# Antibody Fv against ribosomal protein uL5: a substitution notebook

## The chemical problem

The target was the large ribosomal subunit protein uL5 from *Neorickettsia*, and the binder was an antibody Fv. The site combines helices and loops, and acidic and basic side chains sit close together on it, with small hydrophobic patches between them. A binder has to answer each charge with its opposite while still finding enough greasy surface to bury. A side chain that suits one spot may be wrong a few residues away.

Target, uL5: MLESEYHKSALARVMKEVGVDSPVKAPRFEKVCLSVGLGGASSDSKLLASAVEDLSLIAGQKAVVTVAKKSISSFKLRKGFPVGCRVTLRKRRMFDFINRLLYMALPDQKDFKGFTMRNFDGHGNMAFGLTEHIVFPEVDFDKTYRIIGMNVVVVTTASTDQLARILLSCYGFPFRD

Starting Fv, heavy chain then light chain: VH: QVQLQESGPGLVAPSQSLSITCTVSGFSLTNNIVNWVRQPPGKGLEWLGMIFRRGRTVYNSALKSRLSISKDNSKSQVFLKMNSLHTDDTARYYCARALFSPGGYWGQGTTVTVSS VL: DIVLTQSPASLSASVGETVTITCRASGNISGFLAWYQQKQGKSPQLLVYYASRLADGVPSRFSGSGSGTQYSLKINSLQPDDFGSYYCQHYYTVVLTFGGGTKLEIK

Backbone model:
């Protein structure tokens, strides 16, 4: 895939579909947030360390541990206790991740048939889960401590879900409807 | 212990088809990507293609029209087929798990000579 | 497809010397680059992945570096066992390519 030609072509399609005459006026990607929630299982320090390492490999950037803000009695978690990890991607690293998601990970995702408008939050952002982080080939099945799920949030500057869908579709995100 | 073993015909005539089998042990094909790579005598490595865990395939752009990769998960076997052979296809053919991650393992390779 | 250009094509060095092999990509590959060692008559072995991370069991005298389109493999204090061929390989896209190789001969 020719990165600069792909981006230039996708931006032109976005401008046409939205009806703007300038790239500055078009909706754009702001950031991608990746996260892994481990809940009570994060007390296993090997699992937490493996999740941080695997997420860092996927992102190309060091992930950070997330902590509980409040005690959660159903999980027997105390405030400040590790519950998972996260990483936020912007600019080049964000687009590198998007390309690997679309062309390496999603085609390998079990039962994935495309996104729908239900993946959007009403404010131009899309979220979804991956049940197995090993869909990313950077993660070695034999070296990971456990197969874990992860969440992906695509944050855009689009003011509506309809504009965000246009943006994502022009960049190659598969929609079933 | 992770092992990959290639088995092929050795000698094949031009214009015929090549079939090579990679038999794997110590890991599951449902959890791992397998690559095919070849090396002509005295030359460098050439990636041929790969098969993803769920069966999706990707091929070298120059060879795509002649290549087919498939697998049988239950037999722990990955198959490479190449049609319309030329003498330039003479090479050592390798299968390898996950080329670009620390869990990458290579078979010993099998030599295929394309000659009349 | 991204083309990887390795240099030099061949190199002679003495035990104890430090050598550097370079790999230039035709497009930005964002650090998605691996290095392999192939000893005479053997299968390739992974040395470095993600441009700078050492594979398990690789001595610390090997190091990888680089970003964008320019990458290097450095071998400090060459040992007799280090002779052979070295290849870079990118995995930035689903279509993978190898560099042309560098043959390292130890005097």
């Amino acid at each position: 895939m020719l990165e600069s030609e792909y981006h230039k072509s996708a931006l032109a399609r976005v401008m046409k579909e939205v009806g703007v005459d300038s790239p500055v006026k078009a909706p754009r990607f702001e950031k991608v947030c990746l996260s892994v929630g481990l809940g009570g299982a994060s007390s296993d320090s090997k699992l937490l360390a493996s999740a941080v390492e695997d997420l860092s490999l996927i992102a190309g950037q060091k992930a950070v541990v997330t902590v509980a803000k409040k005690s959660i009695s159903s999980f027997k978690l105390r405030k400040g206790f590790p519950v998972g990890c996260r990483v936020t991607l912007r600019k080049r690293r964000m687009f590198d991740f998007i390309n690997r998601l679309l062309y390496m990970a999603l085609p390998d995702q079990k039962d994935f048939k495309g996104f729908t408008m239900r993946n959007f939050d009403g404010h131009g952002n899309m979220a979804f889960g991956l049940t197995e982080h090993i869909v990313f080939p950077e993660v070695d099945f034999d070296k990971t401590y456990r197969i874990i799920g992860m969440n992906v949030v695509v944050v855009t500057t689009a003011s509506t879900d309809q504009l965000a869908r246009i943006l994502l579709s022009c960049y190659g995100f598969p929609f079933r409807d | 212990q992770v092992q990959l073993q290639e088995s092929g015909p050795g000698l094949v005539a031009p214009s015929q088809s090549l079939s090579i089998t990679c038999t794997v042990s110590g890991f599951s094909l449902t959890n791992n990507i397998v690559n095919w790579v070849r090396q002509p005598p005295g030359k460098g490595l050439e990636w041929l293609g790969m098969i993803f865990r769920r069966g999706r395939t990707v091929y070298n752009s120059a060879l795509k029209s002649r290549l087919s990769i498939s697998k049988d998960n239950s037999k722990s076997q990955v198959f490479l087929k190449m049609n319309s052979l030329h003498t330039d296809d003479t090479a050592r053919y390798y299968c390898a798990r996950a080329l670009f991650s620390p869990g990458g393992y290579w078979g010993q390779g099998t030599t295929v000579t394309v000659s009349s | 497809d991204i083309v990887l250009t390795q240099s030099p094509a061949s190199l002679s060095a003495s035990v104890g010397e430090t050598v550097t092999i370079t790999c230039r990509a035709s497009g930005n590959i964002s650090g998605f680059l691996a290095w392999y060692q192939q000893k005479q008559g053997k299968s390739p072995q992974l040395l470095v992945y993600y441009a700078s991370r050492l594979a398990d069991g690789v001595p610390s005298r090997f190091s990888g570096s680089g970003s964008g389109t320019q990458y290097s493999l450095k071998i400090n204090s060459l040992q007799p066992d280090d002779f052979g061929s070295y290849y870079c390989q990118h995995y930035y896209t689903v279509v993978l390519t190898f560099g042309g190789g560098t043959k390292l001969e130890i005097k």

Binder residues are numbered sequentially along each chain. Every structure and every binding outcome below was computed from models; none was measured.

In the starting model, the heavy chain faced the target's acidic stretches. Its Arg53 paired with target Asp108, and its Arg97 with target Asp140 and Asp142. The light chain covered a helical face, where its Ser30 and Tyr92 hydrogen-bonded to target Arg92 and Asp96 and its Phe32 lay against target Arg100. Each mutant below was compared with the parent, meaning the best design so far.

## Light Tyr50Arg

Light Tyr50, in CDR-L2, rested on target Gly60 and its side chain hydrogen-bonded to that residue's backbone. The substitution exchanged a neutral aromatic ring for a long, positively charged chain.

One would expect the Tyr50Arg mutant to bind the target more tightly than the parent, and it became the new parent. Arg50 made only slight contact with target Leu57 and Gly60, and the hydrogen bond was gone. The modelled contacts therefore do not explain the gain.

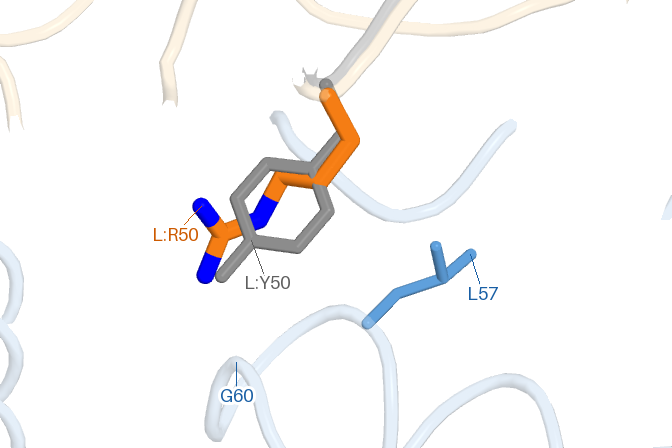
Close-up of light Tyr50Arg, with target residues Leu57 and Gly60. Dashes in these pictures mark polar contacts in a single prediction; only those that persist from model to model count as bonds in the text.

## Heavy Ser101Tyr / light Tyr92Val

Heavy Ser101, in CDR-H3, lightly touched target Pro137, Glu138 and Asp140. Light Tyr92, in CDR-L3, lay against target Asp96 and hydrogen-bonded to it, while its backbone hydrogen-bonded to target Arg100. The mutant placed a large ring at the first position and removed one at the second.

Under Ser101Tyr/Tyr92Val, binding to the target was predicted to be far worse, so the parent stayed. The model gave no dependable placement, and the new contacts cannot be read. Valine has no polar side-chain group to replace tyrosine's bond to Asp96, which may have contributed, but the two substitutions were not separated.

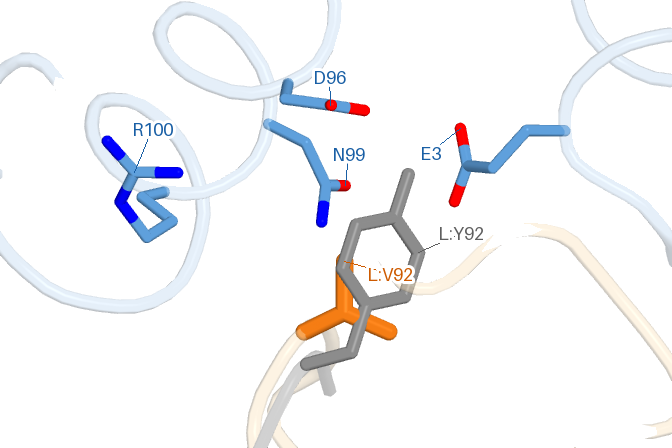
Close-up of light Tyr92Val, with target residues Glu3, Asp96, Asn99 and Arg100.

## Light Arg50Glu

This mutant returned to light position 50, where the parent's Arg50 only brushed target Leu57 and Gly60. Glutamate reversed the charge.

Against the parent, Arg50Glu was predicted to leave the binder a far poorer one, and Arg50 was kept. Glu50 still grazed Leu57 but no longer reached Gly60. Since so little contact changed, charge is the likelier cause: across the three residues modelled here, predicted binding rose from negative to neutral to positive.

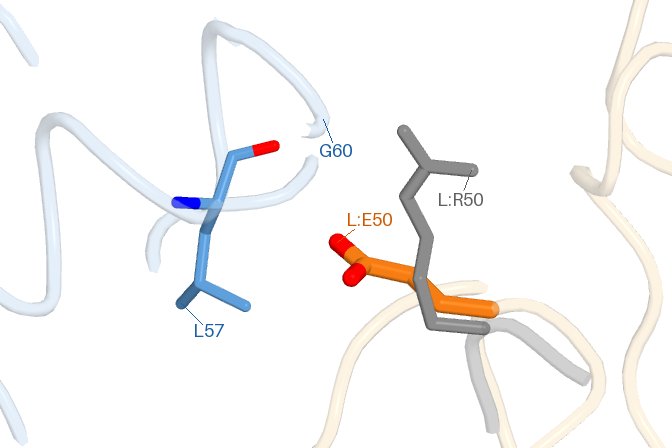
Close-up of light Arg50Glu, with target residues Leu57 and Gly60.

## Heavy Arg54His / heavy Arg56Ile

Both positions lie in CDR-H2. Heavy Arg54 lay along target Asp108 and Lys110. Heavy Arg56 sat against target Pro107, and its side chain hydrogen-bonded to the backbone of target Tyr103.

One would expect the Arg54His/Arg56Ile mutant to bind the target far more weakly than the parent, which was retained. No reliable pose emerged to show what the new residues did. Isoleucine cannot hydrogen-bond through its side chain, so the link to Tyr103 would have been lost, but the pair leaves open which substitution did the harm.

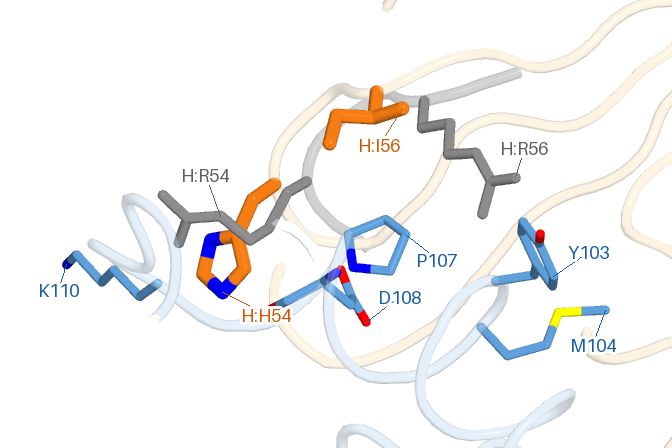
Close-up of heavy Arg54His and Arg56Ile, with target residues Tyr103, Met104, Pro107, Asp108 and Lys110.

## Heavy Ser101Phe / light Ser30Thr

Heavy Ser101 again had only light contact with target Pro137, Glu138 and Asp140. Light Ser30, in CDR-L1, hydrogen-bonded to target Arg92 and Asp96. Phenylalanine added a large ring at the first position; threonine added a single methyl group at the second and kept the hydroxyl.

Under Ser101Phe/Ser30Thr, predicted binding was far worse, and the parent stood. The placement was again too uncertain to read. The added bulk at heavy 101 is the larger change and a plausible cause, though this mutant cannot prove it.

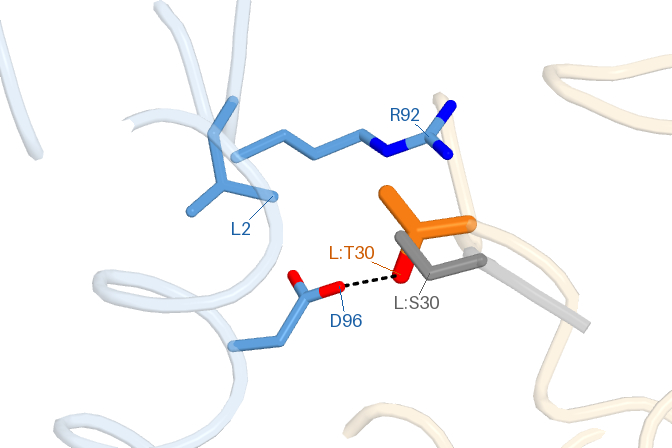
Close-up of light Ser30Thr, with target residues Leu2, Arg92 and Asp96.

## Heavy Gly103Arg

Heavy Gly103, in CDR-H3, met the target through its backbone, which hydrogen-bonded to target Asp140. The substitution gave this bare position a long, charged side chain.

Against the parent, Gly103Arg was predicted to leave a far poorer binder, so Gly103 was kept. The model did not settle on a trustworthy arrangement. An arginine might have been expected to suit a nearby aspartate, but its size probably did not fit where glycine had been.

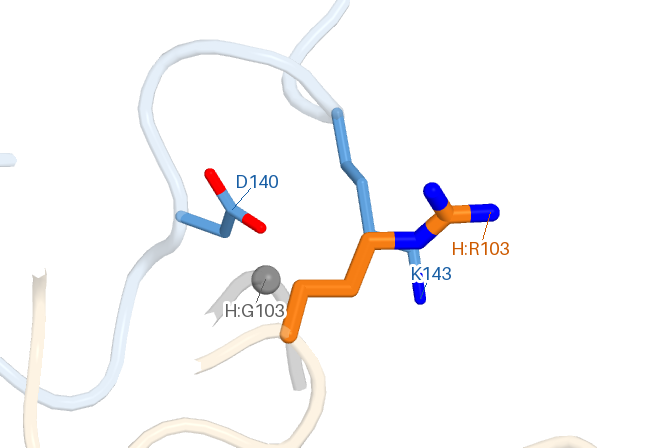
Close-up of heavy Gly103Arg, with target residues Asp140 and Lys143.

## Heavy Asn32Tyr / light Leu96Phe

Heavy Asn32, in CDR-H1, scarcely met target Phe141. Light Leu96, in CDR-L3, had no lasting contact with the target. Both substitutions introduced an aromatic ring.

One would expect the Asn32Tyr/Leu96Phe mutant to bind the target more tightly than the parent, and both changes were carried forward. Tyr32 hydrogen-bonded to target Asp140 and Asp142 and lay against Phe141 and Asp142. Phe96 just reached target Met104, while heavy Met50 and Phe52 now also rested on that methionine. Some contacts were lost, including the Arg97 salt bridge with Asp140. Tyrosine's mix of ring and hydroxyl suits a phenylalanine flanked by acids, but the gain belongs to the pair.

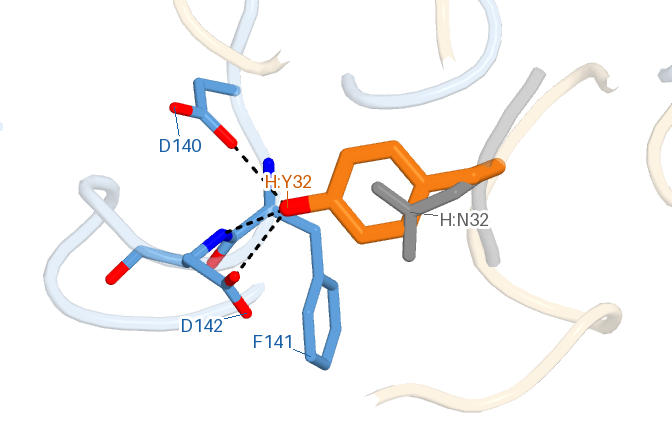
Close-up of heavy Asn32Tyr, with target residues Asp140, Phe141 and Asp142.

## Heavy Tyr32Pro

The parent's heavy Tyr32 now held target Asp140, Phe141 and Asp142 through hydrogen bonds and ring contact. Proline offered neither a hydroxyl nor an aromatic ring.

Under Tyr32Pro, binding to the target was predicted to be far worse, and Tyr32 remained. Pro32 kept no steady contact with the target, and the backbone hydrogen bond from heavy Arg53 to target Asp108 also vanished. Losing tyrosine's polar and aromatic contacts together is the likely reason.

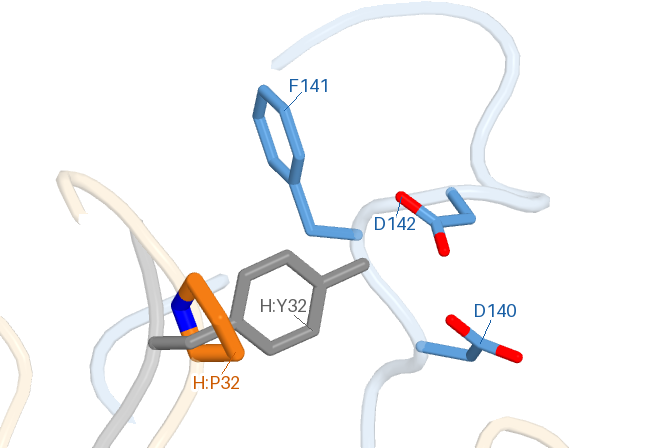
Close-up of heavy Tyr32Pro, with target residues Asp140, Phe141 and Asp142.

## Light Phe32Asn

Light Phe32, in CDR-L1, lay across target Asp96 and Arg100. Asparagine is smaller and polar, and it has no ring.

Against the parent, Phe32Asn was predicted to leave the binder a far poorer one; Phe32 was retained. Asn32 made only faint contact with target Asn99 and Arg100, and the backbone hydrogen bond from light Tyr91 to Arg100 disappeared. The lost ring surface probably mattered most.

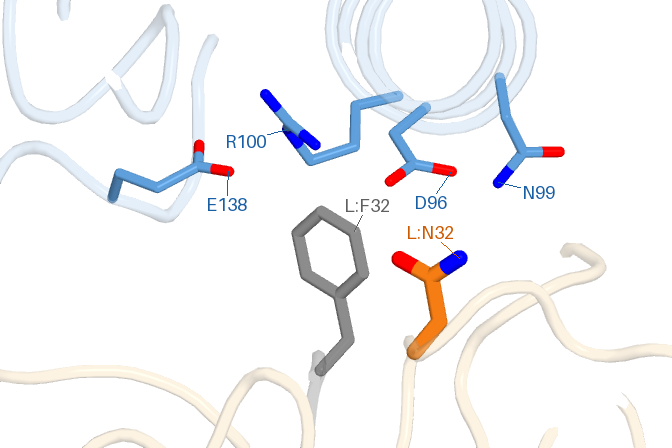
Close-up of light Phe32Asn, with target residues Asp96, Asn99, Arg100 and Glu138.

## Light Tyr91Ser

Light Tyr91, in CDR-L3, lay against target Arg100 and hydrogen-bonded to it through its backbone. Serine removed the ring.

One would expect the Tyr91Ser mutant to bind the target about as tightly as the parent, so there was no reason to replace the parent. Ser91 kept the backbone hydrogen bond and lost the side-chain contact. This suggests that the ring at light 91 contributed little.

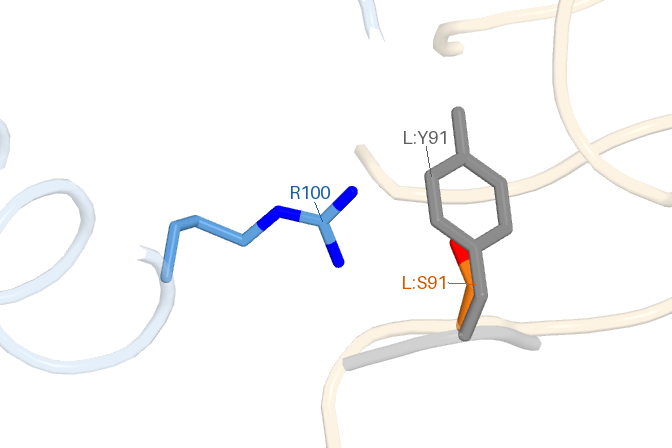
Close-up of light Tyr91Ser, with target residue Arg100.

## Heavy Phe52Asn

Heavy Phe52, in CDR-H2, covered target Met104 and Asp108. Asparagine put a small polar group in its place.

Under Phe52Asn, predicted binding was far worse, and Phe52 was kept. Asn52 still touched Asp108 but lost Met104. A polar side chain is a poor partner for methionine, which probably explains much of the drop.

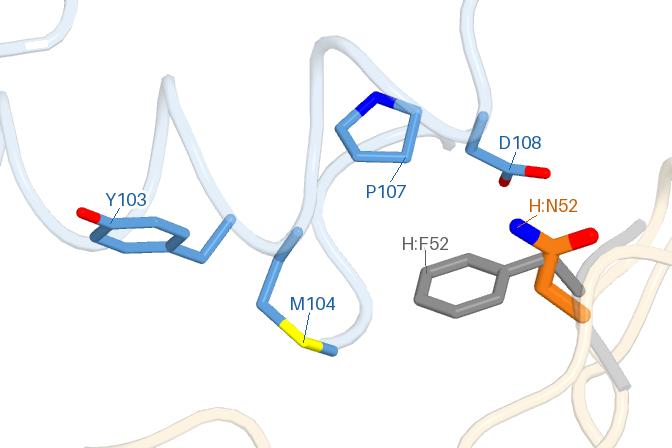
Close-up of heavy Phe52Asn, with target residues Tyr103, Met104, Pro107 and Asp108.

## Light Val94Pro

Light Val94, in CDR-L3, rested on target Tyr103. Proline is similar in size and also nonpolar, but more rigid.

Against the parent, Val94Pro was predicted to leave a better binder, and it became the new parent. Pro94 touched target Met104 instead of Tyr103. Nearby, light Tyr92 regained its contacts with target Asp96 and Arg100, though other contacts were lost, including a hydrogen bond from heavy Ser101 to the backbone of Pro137. A stiffer loop may have helped, but the contacts alone do not establish that.

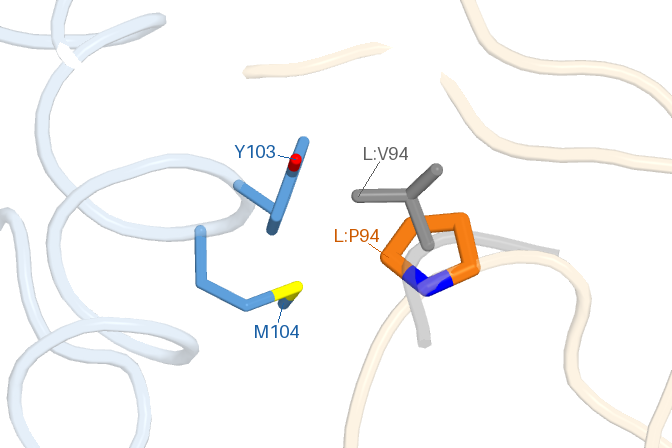
Close-up of light Val94Pro, with target residues Tyr103 and Met104.

## Light Tyr92Pro

In this parent, light Tyr92 hydrogen-bonded to target Asp96 and Asn99, lay against both, and made a backbone hydrogen bond to Arg100. Proline removed the ring and the hydroxyl.

One would expect the Tyr92Pro mutant to bind the target more weakly than the parent, which was left unchanged. Pro92 only skimmed Asn99, and neighboring light-chain contacts with Asn99, Arg100 and Met104 were lost as well. The missing ring and hydrogen bonds are the likely cause.

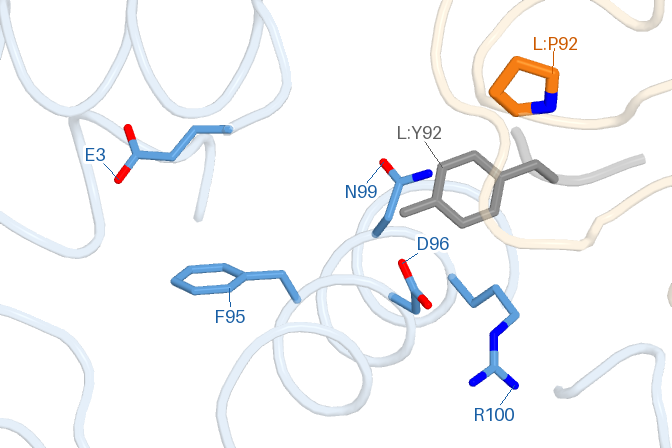
Close-up of light Tyr92Pro, with target residues Glu3, Phe95, Asp96, Asn99 and Arg100.

## Heavy Arg54Gly / light Tyr92Phe

Heavy Arg54 hydrogen-bonded to target Asp108 through both backbone and side chain, and lay along Asp108 and Lys110. Light Tyr92 had the contacts just described. Glycine removed a whole side chain; phenylalanine removed only a hydroxyl.

Under Arg54Gly/Tyr92Phe, binding to the target was predicted to be essentially unaffected, and the parent stayed. Gly54 kept its backbone hydrogen bond to Asp108. Phe92 still covered Asp96 and Asn99, touched Arg100, and kept its backbone hydrogen bond there. Those surviving contacts may explain the tie, although opposing effects could also have cancelled.

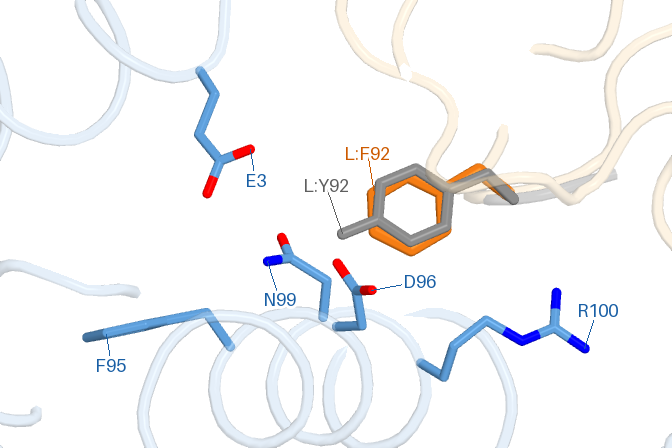
Close-up of light Tyr92Phe, with target residues Glu3, Phe95, Asp96, Asn99 and Arg100.

## Heavy Phe52Val

Heavy Phe52 now covered target Met104, Pro107 and Asp108. Valine stayed hydrophobic but was much smaller.

Against the parent, Phe52Val was predicted to leave the binder a poorer one, and Phe52 was kept. Val52 touched only Asp108. Its smaller surface probably could not cover Met104 and Pro107.

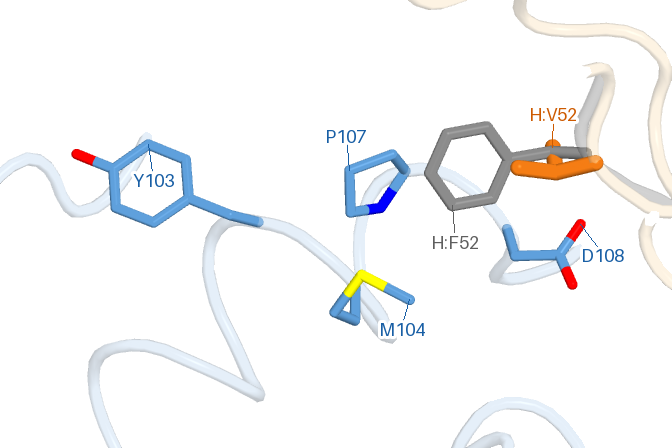
Close-up of heavy Phe52Val, with target residues Tyr103, Met104, Pro107 and Asp108.

## Light Phe96Trp

Light Phe96 lay against target Met104. Tryptophan kept the aromatic character and added size.

One would expect the Phe96Trp mutant to bind the target more weakly than the parent, so Phe96 stayed. Trp96 still met Met104, but heavy Met50 lost its contact there, and heavy Arg53 lost its salt bridge with target Glu132. The extra bulk may have disturbed its neighbors.

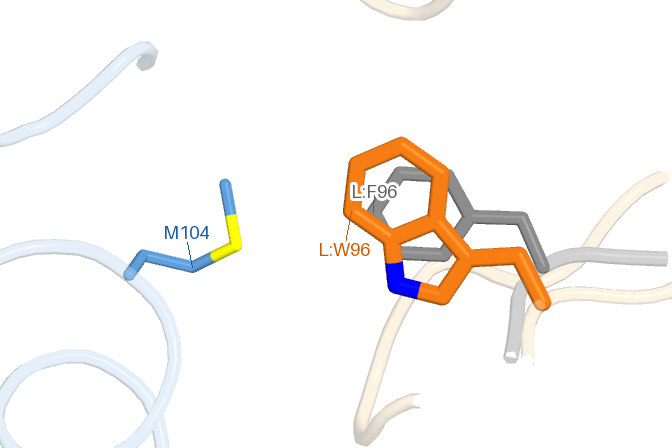
Close-up of light Phe96Trp, with target residue Met104.

## Heavy Arg53Tyr

Heavy Arg53, in CDR-H2, formed salt bridges with target Asp108 and Glu132, hydrogen-bonded to Asp108, and lay against Ile134 and Val135. Tyrosine replaced the charge with a neutral ring.

Under Arg53Tyr, predicted binding was far worse, and the parent kept its arginine. Tyr53 still lay against Ile134 and Val135, and its side chain hydrogen-bonded to the backbone of Ile134, but both salt bridges were gone. The lost positive charge between two acids is the likely reason.

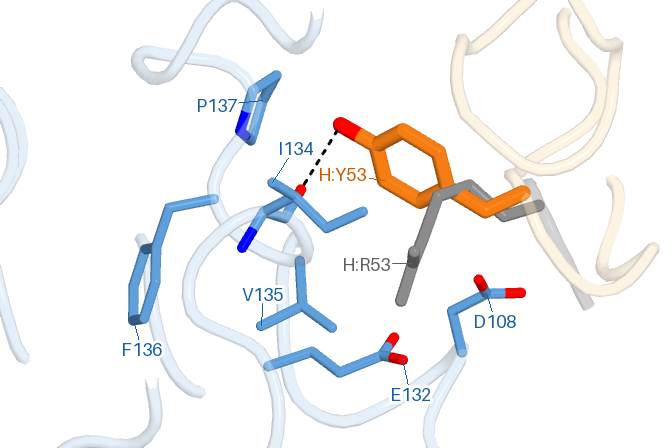
Close-up of heavy Arg53Tyr, with target residues Asp108, Glu132, Ile134, Val135, Phe136 and Pro137.

## The resulting design

The best design overall was the Val94Pro mutant, carrying light Tyr50Arg, heavy Asn32Tyr, light Leu96Phe and light Val94Pro. It was predicted to bind far better than the starting Fv.

Final Fv, heavy chain then light chain: VH: QVQLQESGPGLVAPSQSLSITCTVSGFSLTNYIVNWVRQPPGKGLEWLGMIFRRGRTVYNSALKSRLSISKDNSKSQVFLKMNSLHTDDTARYYCARALFSPGGYWGQGTTVTVSS VL: DIVLTQSPASLSASVGETVTITCRASGNISGFLAWYQQKQGKSPQLLVYRASRLADGVPSRFSGSGSGTQYSLKINSLQPDDFGSYYCQHYYTPVFTFGGGTKLEIK

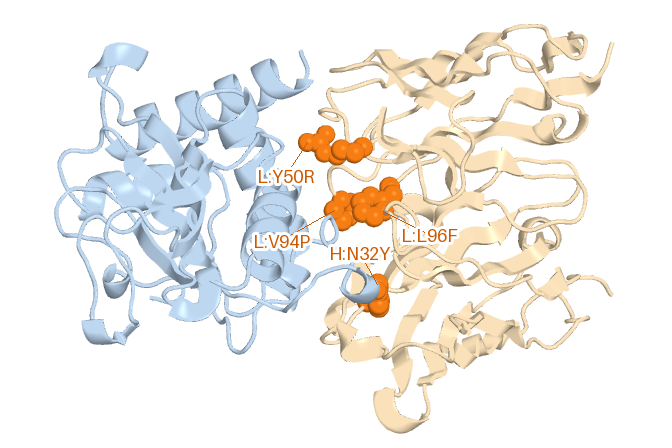
The whole final complex, with the target in pale blue, the binder in pale orange, and the side chains that differ from the start as orange spheres.

## What this target wants from a binder

The predictions favor a positive charge where the heavy chain meets target Asp108 and Glu132. Arginine at heavy 53 filled that role, and a neutral tyrosine did not, despite keeping some contacts. At heavy 32, beside target Asp140, Phe141 and Asp142, they favor tyrosine over proline; its advantage over asparagine was seen only alongside Leu96Phe.

Target Met104 calls for hydrophobic cover. A large aromatic ring suited heavy 52, where valine was worse and asparagine worse still. Phenylalanine at light 96 was preferred to tryptophan, so more bulk is not always better. Proline at light 94 was favored over valine.

On the helical face around target Asp96, Asn99 and Arg100, the predictions favor an aromatic ring at light 32 and probably at light 92. Phenylalanine seemed tolerable at light 92, but it was tried only with Arg54Gly. The ring at light 91 appeared dispensable. At light 50, arginine was preferred to tyrosine, and glutamate is best avoided, even though direct contacts there were slight.

Glycine at heavy 103 should be left alone. Large rings at heavy 101 look risky, though both came with a second change. The Arg54His/Arg56Ile pair is also best avoided, without assigning blame to either half.